# Substitutions in a nanobody designed against ClpS

The target is bacterial ClpS, the adapter protein that delivers substrates to the ATP-dependent Clp protease.

Target sequence: MTRKIQNQNSLDGQLSTAEKTETKSPSMYRVVLINDDYTPMDFVVWLIQTVFFKPEEEATLLMLDVHQKGRGICGIYPYDVARTKVMQVKELTQKHEHPLECIMEVET

Starting nanobody (VHH) sequence: QLQLVESGGGLVQAGGSMRLSCAASGSVGRYSDGWHRQAPGKQRELVAAIHGGATYYDDSVKGRFTISRDNTKNTVYLQMNSLKVEDTAVYYCARFILDGGPRWYWGQGTQVTVSS

A model of the two together, with the target as the first chain:
Amino acid sequence: MTRKIQNQNSLDGQLSTAEKTETKSPSMYRVVLINDDYTPMDFVVWLIQTVFFKPEEEATLLMLDVHQKGRGICGIYPYDVARTKVMQVKELTQKHEHPLECIMEVET
Amino acid sequence: QLQLVESGGGLVQAGGSMRLSCAASGSVGRYSDGWHRQAPGKQRELVAAIHGGATYYDDSVKGRFTISRDNTKNTVYLQMNSLKVEDTAVYYCARFILDGGPRWYWGQGTQVTVSS
């Protein structure tokens, strides 16, 4: 009988490929600043220079982009580096008592 | 007391070009200059900015608009090419001062109307 004339290819799903044959590339992560109405803009510029190593010109324009669009990408890194950048931002914002948020997202 | 005075706006046909100018009456220290626009019923949006040698453009204007600056005249320009009806707005010059706590200074705006 029959079963079926079912060709499974990898159009959208998986042909009955065993899970162990799938190979994953390491994901990269974007580190993102989230705008708020309370964090001073000159602090944001300084923080971008300090944590993400951008010159003043680039950091200032990134800060303005964050302000205008509500969020901005400061860099793209492997997971452990991205996590370290997020933690460095958190330490500085806590030390200087500002609410600026920083998150990481999978870069596709 | 910093003043920003825009000029160069007006009526232009779609596909045309126009250059806006913004003369500043002072400022020392670190600052960024930019052009913002506000179409009727919409929020004001940043169009382009310049700080030192670095520039920023909104995606909607990349490749068509060019911001530049003449430091000897303390003037910033926006060259607008390949204008579209959706570029119709009041354009504002703005200067953002970094030193001494962030401060914005705005011009009064100049109307740009792009007709089809």

The site on ClpS is helical. It combines nonpolar Met41, Leu61, Met63 and Leu64 with polar Thr60, His67 and Gln68, acidic Asp42, Glu57, Glu58 and Asp65, and basic Lys69. All structures and binding effects described here are computed predictions, not experimental findings.

Numbering is sequential along each chain and follows no antibody scheme. Each variant is made from, and compared with, the best design so far, called the reference. Substitutions carry forward only when their variant becomes the reference.

## Valine in place of Ser32, leucine in place of Tyr56

With valine in place of Ser32 and leucine in place of Tyr56, the binder is predicted to hold the target far more firmly. In CDR1, serine only grazes the target, whereas valine rests against its Leu61 and Leu64, plausibly covering that nonpolar patch better. In CDR2, leucine keeps tyrosine's contacts with target Leu61 and Asp65 but gives up the hydrogen bond to Asp65.

Elsewhere, binder Arg30 gains a salt bridge to target Asp42, and binder Trp104 a hydrogen bond to target Gln68. Neither substitution can take sole credit, and both enter the new reference.

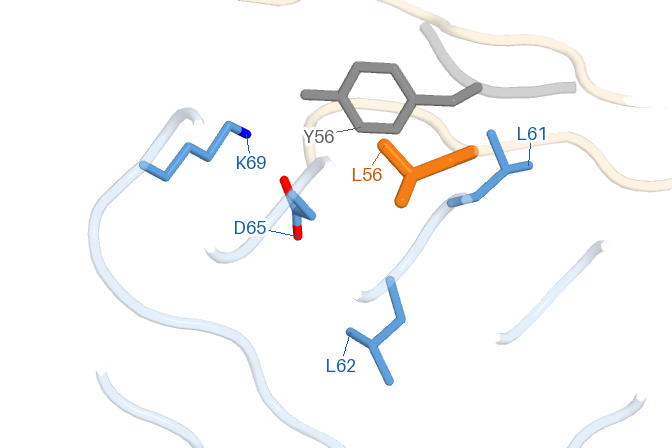
Leucine in place of Tyr56, with the old side chain gray, the new one orange, and target Leu61, Leu62, Asp65 and Lys69 blue. The close-ups each come from a single predicted structure, whose polar contacts are dashed; the description keeps to bonds found in a majority of the models.

## Threonine in place of Leu56, phenylalanine in place of Leu98

For threonine in place of Leu56 and phenylalanine in place of Leu98, predicted affinity falls below that of the reference. In CDR3, phenylalanine reaches target Met41 and Met63 as well as Thr60, but the shorter threonine loses target Asp65. The salt bridge from binder Asp58 to target Lys69 also disappears, as does the hydrogen bond to target Gln68. The added nonpolar contact apparently does not repay these losses.

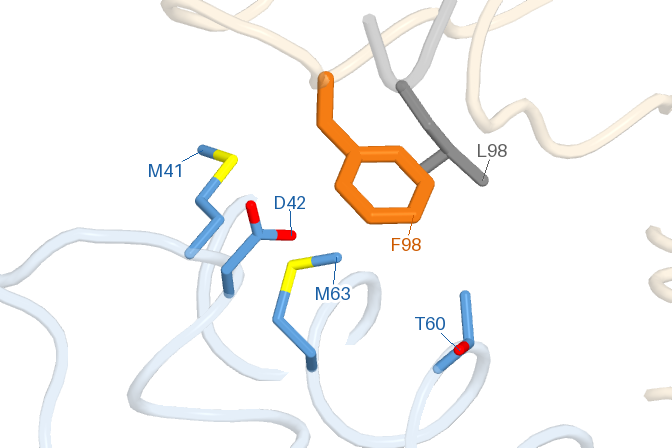
Phenylalanine in place of Leu98, beside target Met41, Asp42, Thr60 and Met63.

## Leucine in place of His51

Following the substitution of leucine in place of His51, the complex shows improved predicted binding. Both side chains lie against target Glu57, Thr60 and Leu61, so this CDR2 position gains no new partner. Leucine may better match the carbon-rich parts of those residues, and it has no polar ring nitrogens to strip of water. This variant becomes the reference.

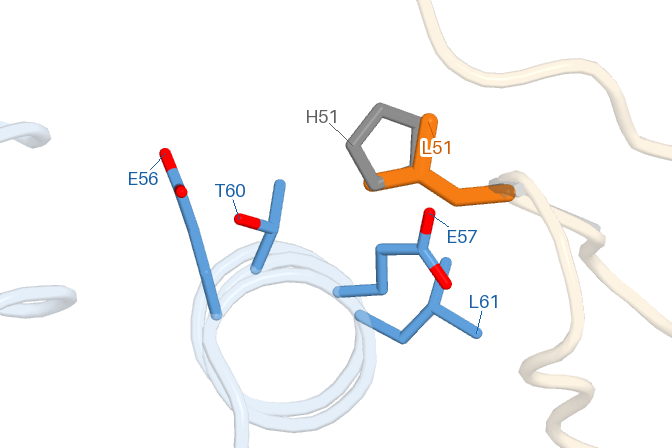
Leucine in place of His51, beside target Glu56, Glu57, Thr60 and Leu61.

## Phenylalanine in place of both Ala49 and Leu51

With phenylalanine in place of both Ala49 and Leu51, the binder is expected to hold the target about as firmly. In CDR2, Ala49 only brushes target Leu61, while its replacement presses against Leu61 and Leu64. The ring at 51 keeps leucine's partners. Binder Arg30 adds a salt bridge to target Glu56, and binder His36 a hydrogen bond to target Gln68. More contacts need not mean a better design, and the reference stays.

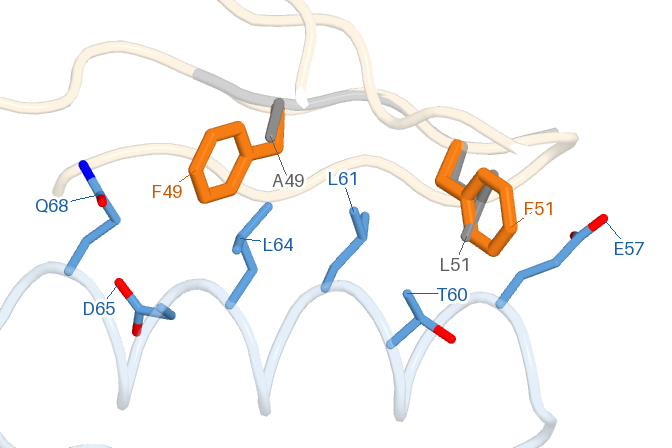
Phenylalanine in place of Ala49 and Leu51, with target Glu57, Thr60, Leu61, Leu64, Asp65 and Gln68.

## Asparagine in place of Leu56, glycine in place of Pro102

For asparagine in place of Leu56 and glycine in place of Pro102, predicted affinity improves over the reference. Asparagine stays against target Leu61, and its amide donates a hydrogen bond to target Asp65. In CDR3, glycine gives up most of proline's contact with target Met41. The hydrogen bond or a freer loop could be responsible, and this variant cannot separate them. Both substitutions pass into the new reference.

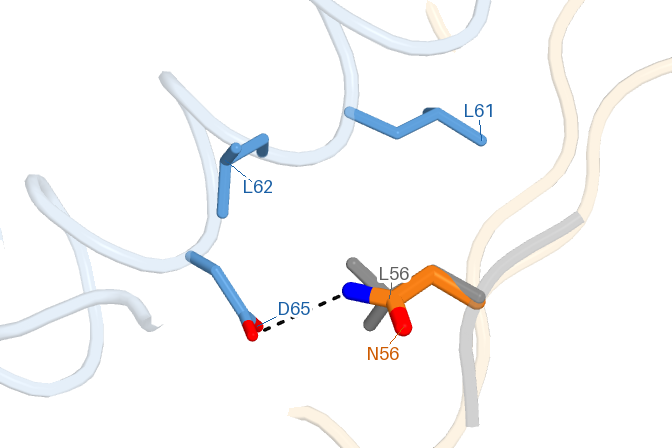
Asparagine in place of Leu56, beside target Leu61, Leu62 and Asp65.

## Serine in place of Arg30, histidine in place of Trp104

Following the introduction of serine in place of Arg30 and histidine in place of Trp104, the modelled complex shows impaired binding. Short, uncharged serine cannot keep the CDR1 salt bridge to target Asp42. In CDR3, histidine still hydrogen-bonds to target Gln68 but lacks the larger ring's packing against Leu64 and Gln68. Either loss could matter.

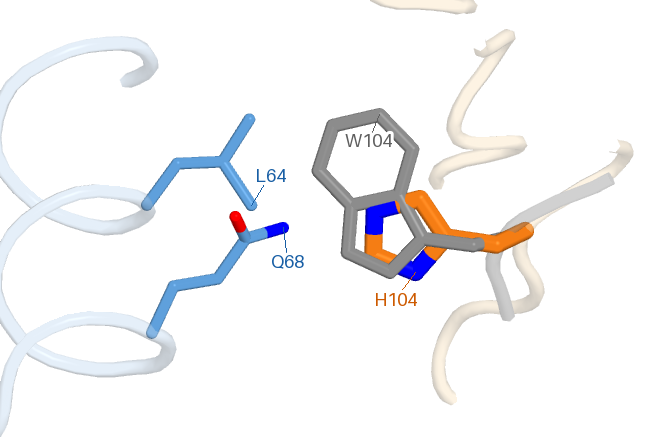
Histidine in place of Trp104, beside target Leu64 and Gln68.

## Isoleucine in place of Leu98

With isoleucine in place of Leu98, the binder is predicted to hold the target about as firmly. Leucine sits against target Thr60, whereas its isomer, branched nearer the backbone, only skims Thr60 and Asp42. Close packing here seems to contribute little, and the reference keeps leucine.

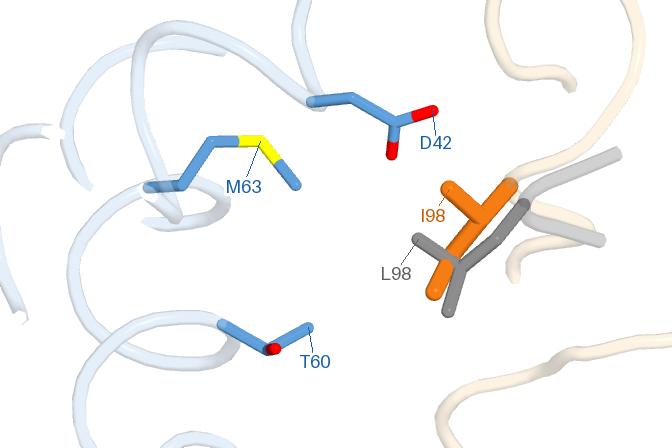
Isoleucine in place of Leu98, near target Asp42, Thr60 and Met63.

## Aspartate in place of Gly53

For aspartate in place of Gly53, computed affinity stays near that of the reference. This CDR2 residue makes a backbone hydrogen bond to target Glu57 before and after. Such a bond need not depend on the side chain, which may explain why even an acid is tolerated near a glutamate.

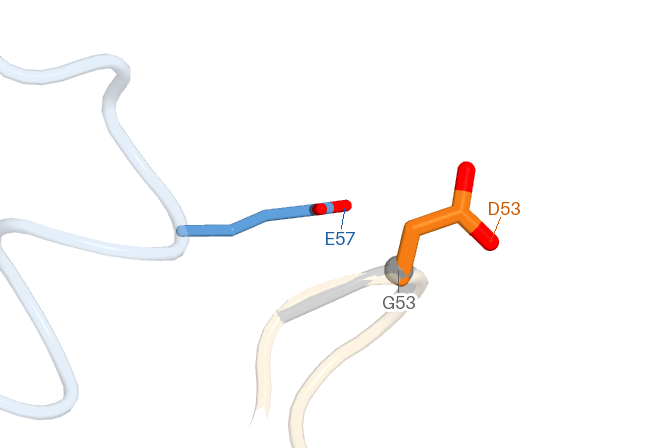
Aspartate in place of Gly53, beside target Glu57.

## Valine in place of Ala54, tyrosine in place of Phe96

With valine in place of Ala54 and tyrosine in place of Phe96, the complex shows impaired predicted binding. In CDR2, valine adds target Leu61 to alanine's partners, Glu57 and Glu58, but neighboring binder Gly53 loses its backbone hydrogen bond. In CDR3, tyrosine keeps the contacts with target Met41, Leu64 and His67. Valine may displace its loop, or tyrosine's hydroxyl may be costly to bury.

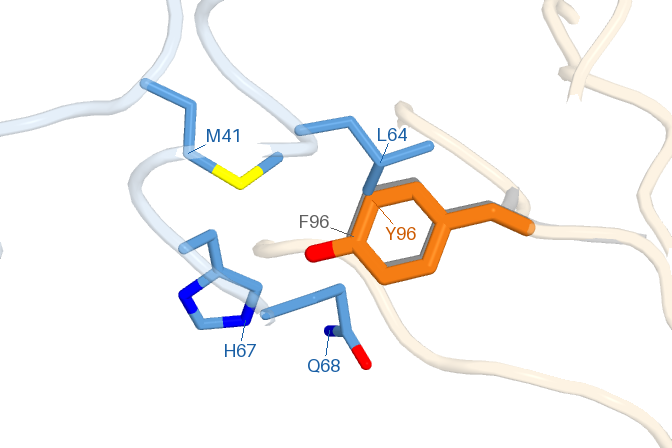
Tyrosine in place of Phe96, among target Met41, Leu64, His67 and Gln68.

## Leucine in place of Asn56, proline in place of Ile97

With leucine in place of Asn56 and proline in place of Ile97, the binder's predicted hold is about the same. Leucine trades the hydrogen bond to target Asp65 for packing, and CDR3 position 97 has no lasting target contact in either form. The salt bridge to target Asp42 and the contact between binder Phe96 and target His67 also go. Asparagine's hydrogen bond thus appears dispensable, at least alongside Pro97.

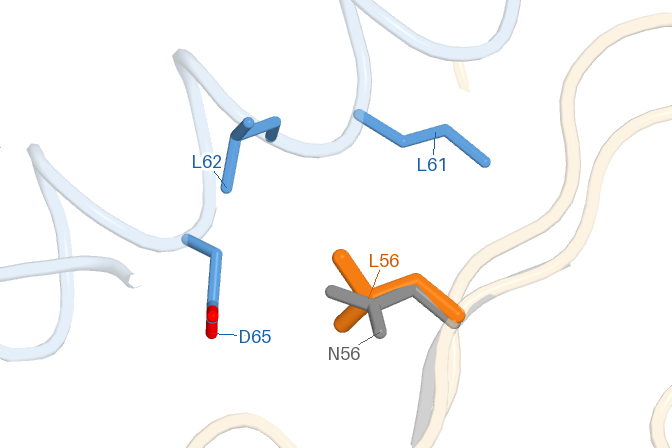
Leucine in place of Asn56, beside target Leu61, Leu62 and Asp65.

## Aspartate in place of Thr55

For aspartate in place of Thr55, predicted affinity is essentially retained. Both residues make only glancing contact with target Leu61, so this CDR2 position is probably peripheral enough to accept a charge.

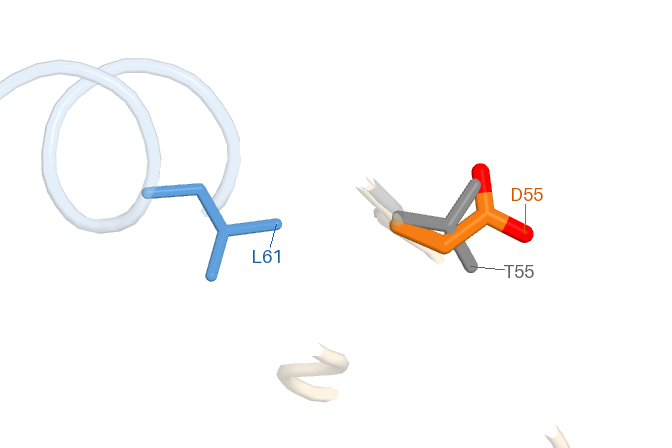
Aspartate in place of Thr55, near target Leu61.

## Phenylalanine in place of Val32, tyrosine in place of Leu98

Following the introduction of phenylalanine in place of Val32 and tyrosine in place of Leu98, predicted binding is severely impaired. In the reference, valine meets target Leu61 and Leu64, and leucine meets target Thr60. The variant cannot be placed reliably on ClpS, so its contacts are unknown. Crowding at 32 is a reasonable guess, since a ring at 98 was accommodated in an earlier variant, but neither substitution is tested alone.

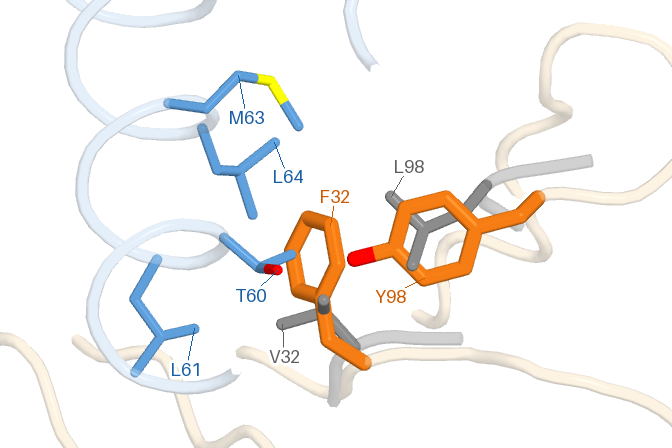
Phenylalanine in place of Val32 and tyrosine in place of Leu98, overlaid on the reference pose with target Thr60, Leu61, Met63 and Leu64.

## Phenylalanine in place of Leu51, serine in place of Asn56

With phenylalanine in place of Leu51 and serine in place of Asn56, the binder is expected to hold on about as firmly. The ring again covers target Glu57, Thr60 and Leu61. Serine keeps target Leu61 but drops the hydrogen bond to Asp65, and the salt bridge to target Asp42 is lost. Either these links are worth little here or the ring offsets their loss.

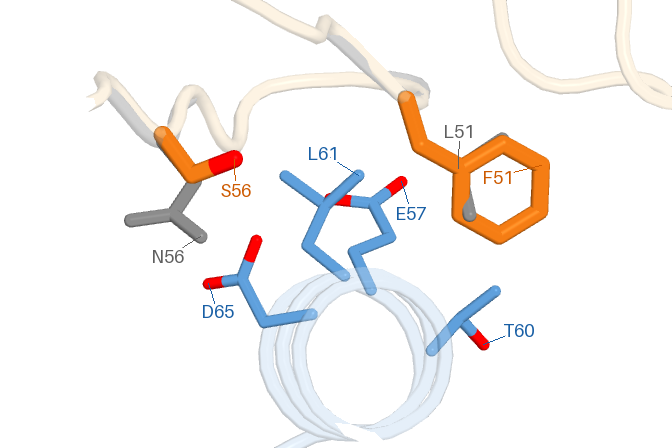
Phenylalanine in place of Leu51 and serine in place of Asn56, with target Glu57, Thr60, Leu61 and Asp65.

## Lysine in place of Leu51, tyrosine in place of Ala54

For lysine in place of Leu51 and tyrosine in place of Ala54, computed affinity diminishes. Lysine keeps leucine's partners but forms no salt bridge with target Glu57, so its charge may be partly buried without reward. Tyrosine extends to target Pro55 while retaining Glu57 and Glu58, and binder Gly53 again loses its backbone hydrogen bond.

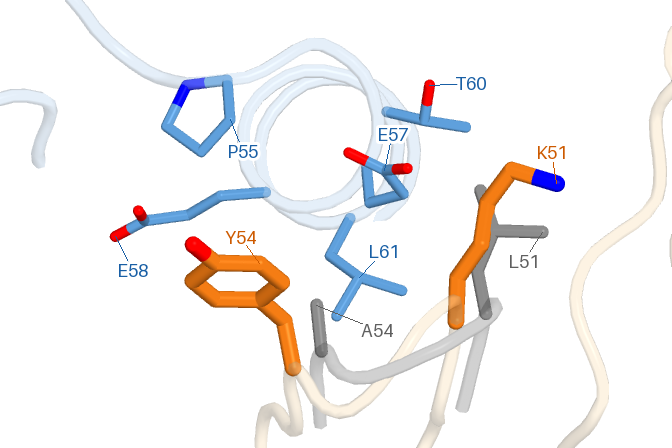
Lysine in place of Leu51 and tyrosine in place of Ala54, with target Pro55, Glu57, Glu58, Thr60 and Leu61.

## Aspartate in place of Phe96, proline in place of Leu98

Following the introduction of aspartate in place of Phe96 and proline in place of Leu98, the complex shows far weaker predicted binding. The original pair covers target Met41, Leu64, His67 and Thr60, while the variant yields no trustworthy arrangement. Aspartate would bring a charge to a largely nonpolar surface, and proline could distort CDR3, though both explanations are inferences.

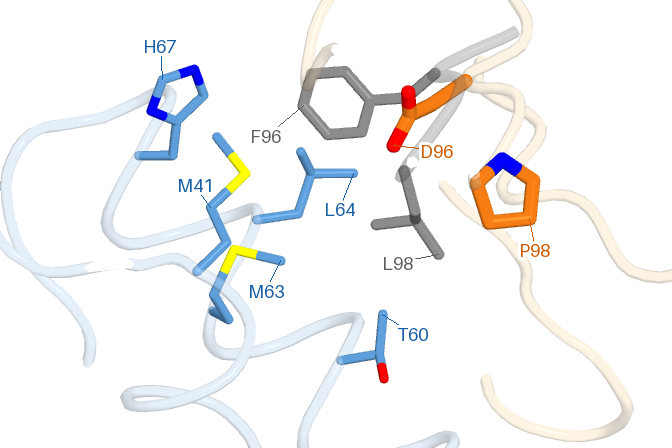
Aspartate in place of Phe96 and proline in place of Leu98, overlaid on the reference pose with target Met41, Thr60, Met63, Leu64 and His67.

## Serine in place of Arg30, asparagine in place of Asp58

With serine in place of Arg30 and asparagine in place of Asp58, the binder is predicted to hold the target far less firmly. Removing these CDR1 and CDR2 charges breaks the salt bridges to target Asp42 and Lys69. Binder framework residue Leu46 also loses its contact with target Gln68 and its backbone hydrogen bond to Lys69. Binder Phe96 leaves target His67, although binder Leu98 gains target Met41. Since other variants lose the Asp42 bridge without clear cost, the disruption around Lys69 may matter more.

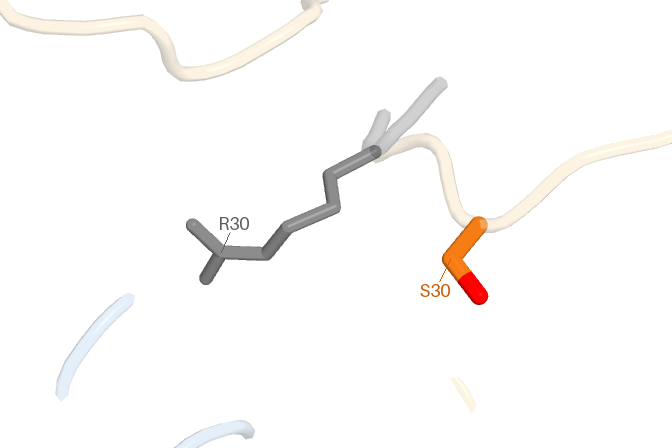
Serine in place of Arg30, with the reference binder overlaid on the variant's pose and no target residue close enough to draw.

## Threonine in place of Val32, tyrosine in place of Ile50

For threonine in place of Val32 and tyrosine in place of Ile50, predicted affinity drops sharply. Threonine still meets target Leu61 and Leu64 but brings a hydroxyl to that nonpolar patch. CDR2 position 50 hardly reaches target Leu61 in either form, so tyrosine might act by reshaping the binder. The links from binder Arg30, Gly53 and Phe96 to target Asp42, Glu57 and His67, respectively, all vanish, suggesting a wider shift.

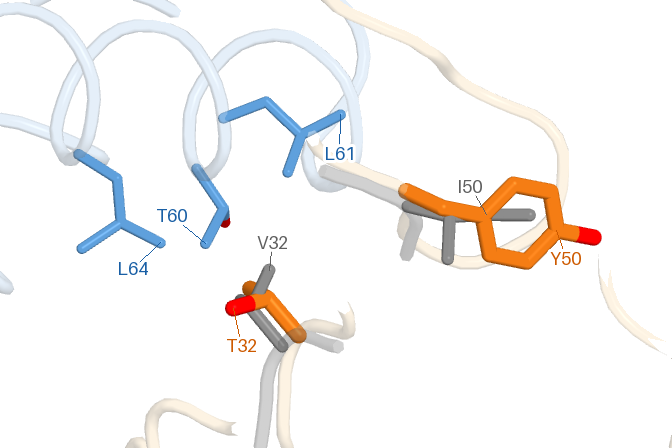
Threonine in place of Val32 and tyrosine in place of Ile50, with target Thr60, Leu61 and Leu64.

## Tryptophan in place of Ala54

Following the substitution of tryptophan in place of Ala54, the modelled complex shows impaired binding. The large ring adds target Pro55 to Glu57 and Glu58, but binder Val32 loses target Leu61 and binder Gly53 loses its backbone hydrogen bond. That bond disappears in every variant that enlarges position 54, and this lone substitution suggests that bulk there is enough to unseat the loop.

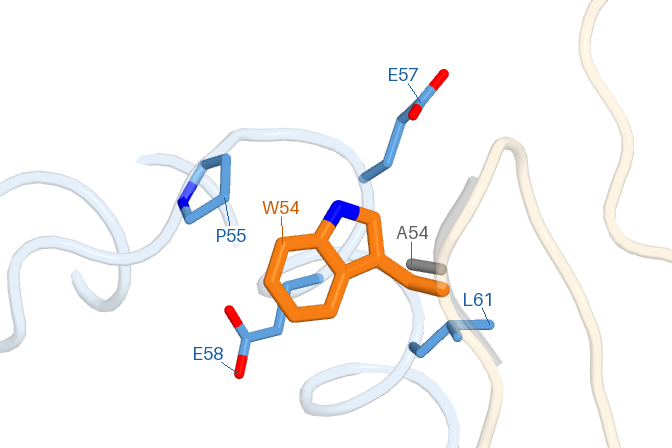
Tryptophan in place of Ala54, beside target Pro55, Glu57, Glu58 and Leu61.

## The resulting design and what ClpS asks of a binder

The best design overall carries valine in place of Ser32, leucine in place of His51, asparagine in place of Tyr56 and glycine in place of Pro102. It is predicted to bind far better than the start, and its interface is modelled with confidence.

Final sequence: QLQLVESGGGLVQAGGSMRLSCAASGSVGRYVDGWHRQAPGKQRELVAAILGGATNYDDSVKGRFTISRDNTKNTVYLQMNSLKVEDTAVYYCARFILDGGGRWYWGQGTQVTVSS

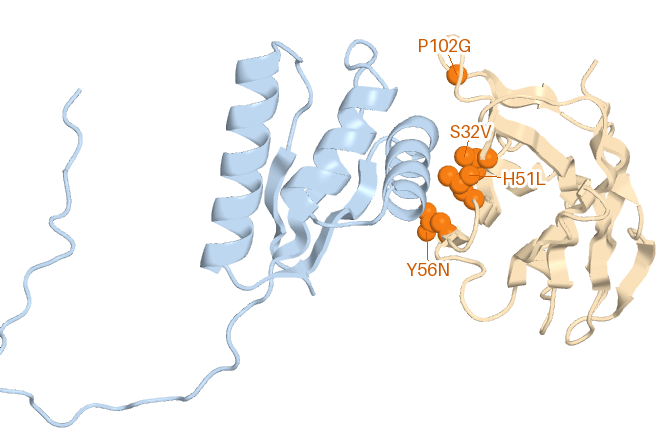
The whole final complex, with ClpS pale blue, the binder pale orange and the side chains that differ from the start as orange spheres.

The predictions favor nonpolar cover centered on target Leu61 and Leu64. On the binder, that means compact valine at 32, leucine at 51 (phenylalanine appears tolerated), and the aromatic rings of Phe96 and Trp104, which also reach target Met41, His67 and Gln68. Leucine and isoleucine serve about equally at 98. Position 56 contacts target Leu61 with several kinds of side chain, and asparagine there is favored together with glycine at 102.

Around this center, the predictions favor a small residue at binder position 54, preserving the backbone bond from Gly53 to target Glu57. They also favor keeping binder Asp58 and Leu46 against target Lys69 and, less certainly, binder Arg30 opposite target Asp42.

The clearest thing to avoid is bulk at 54. Paired substitutions also argue, without isolating a cause, against a polar or aromatic residue at 32, tyrosine at 50, a charge at 51 or 96, and proline or an aromatic ring at 98. On this surface, the predictions prefer side chains that fit without disturbing their neighbors to those that simply touch more of the target.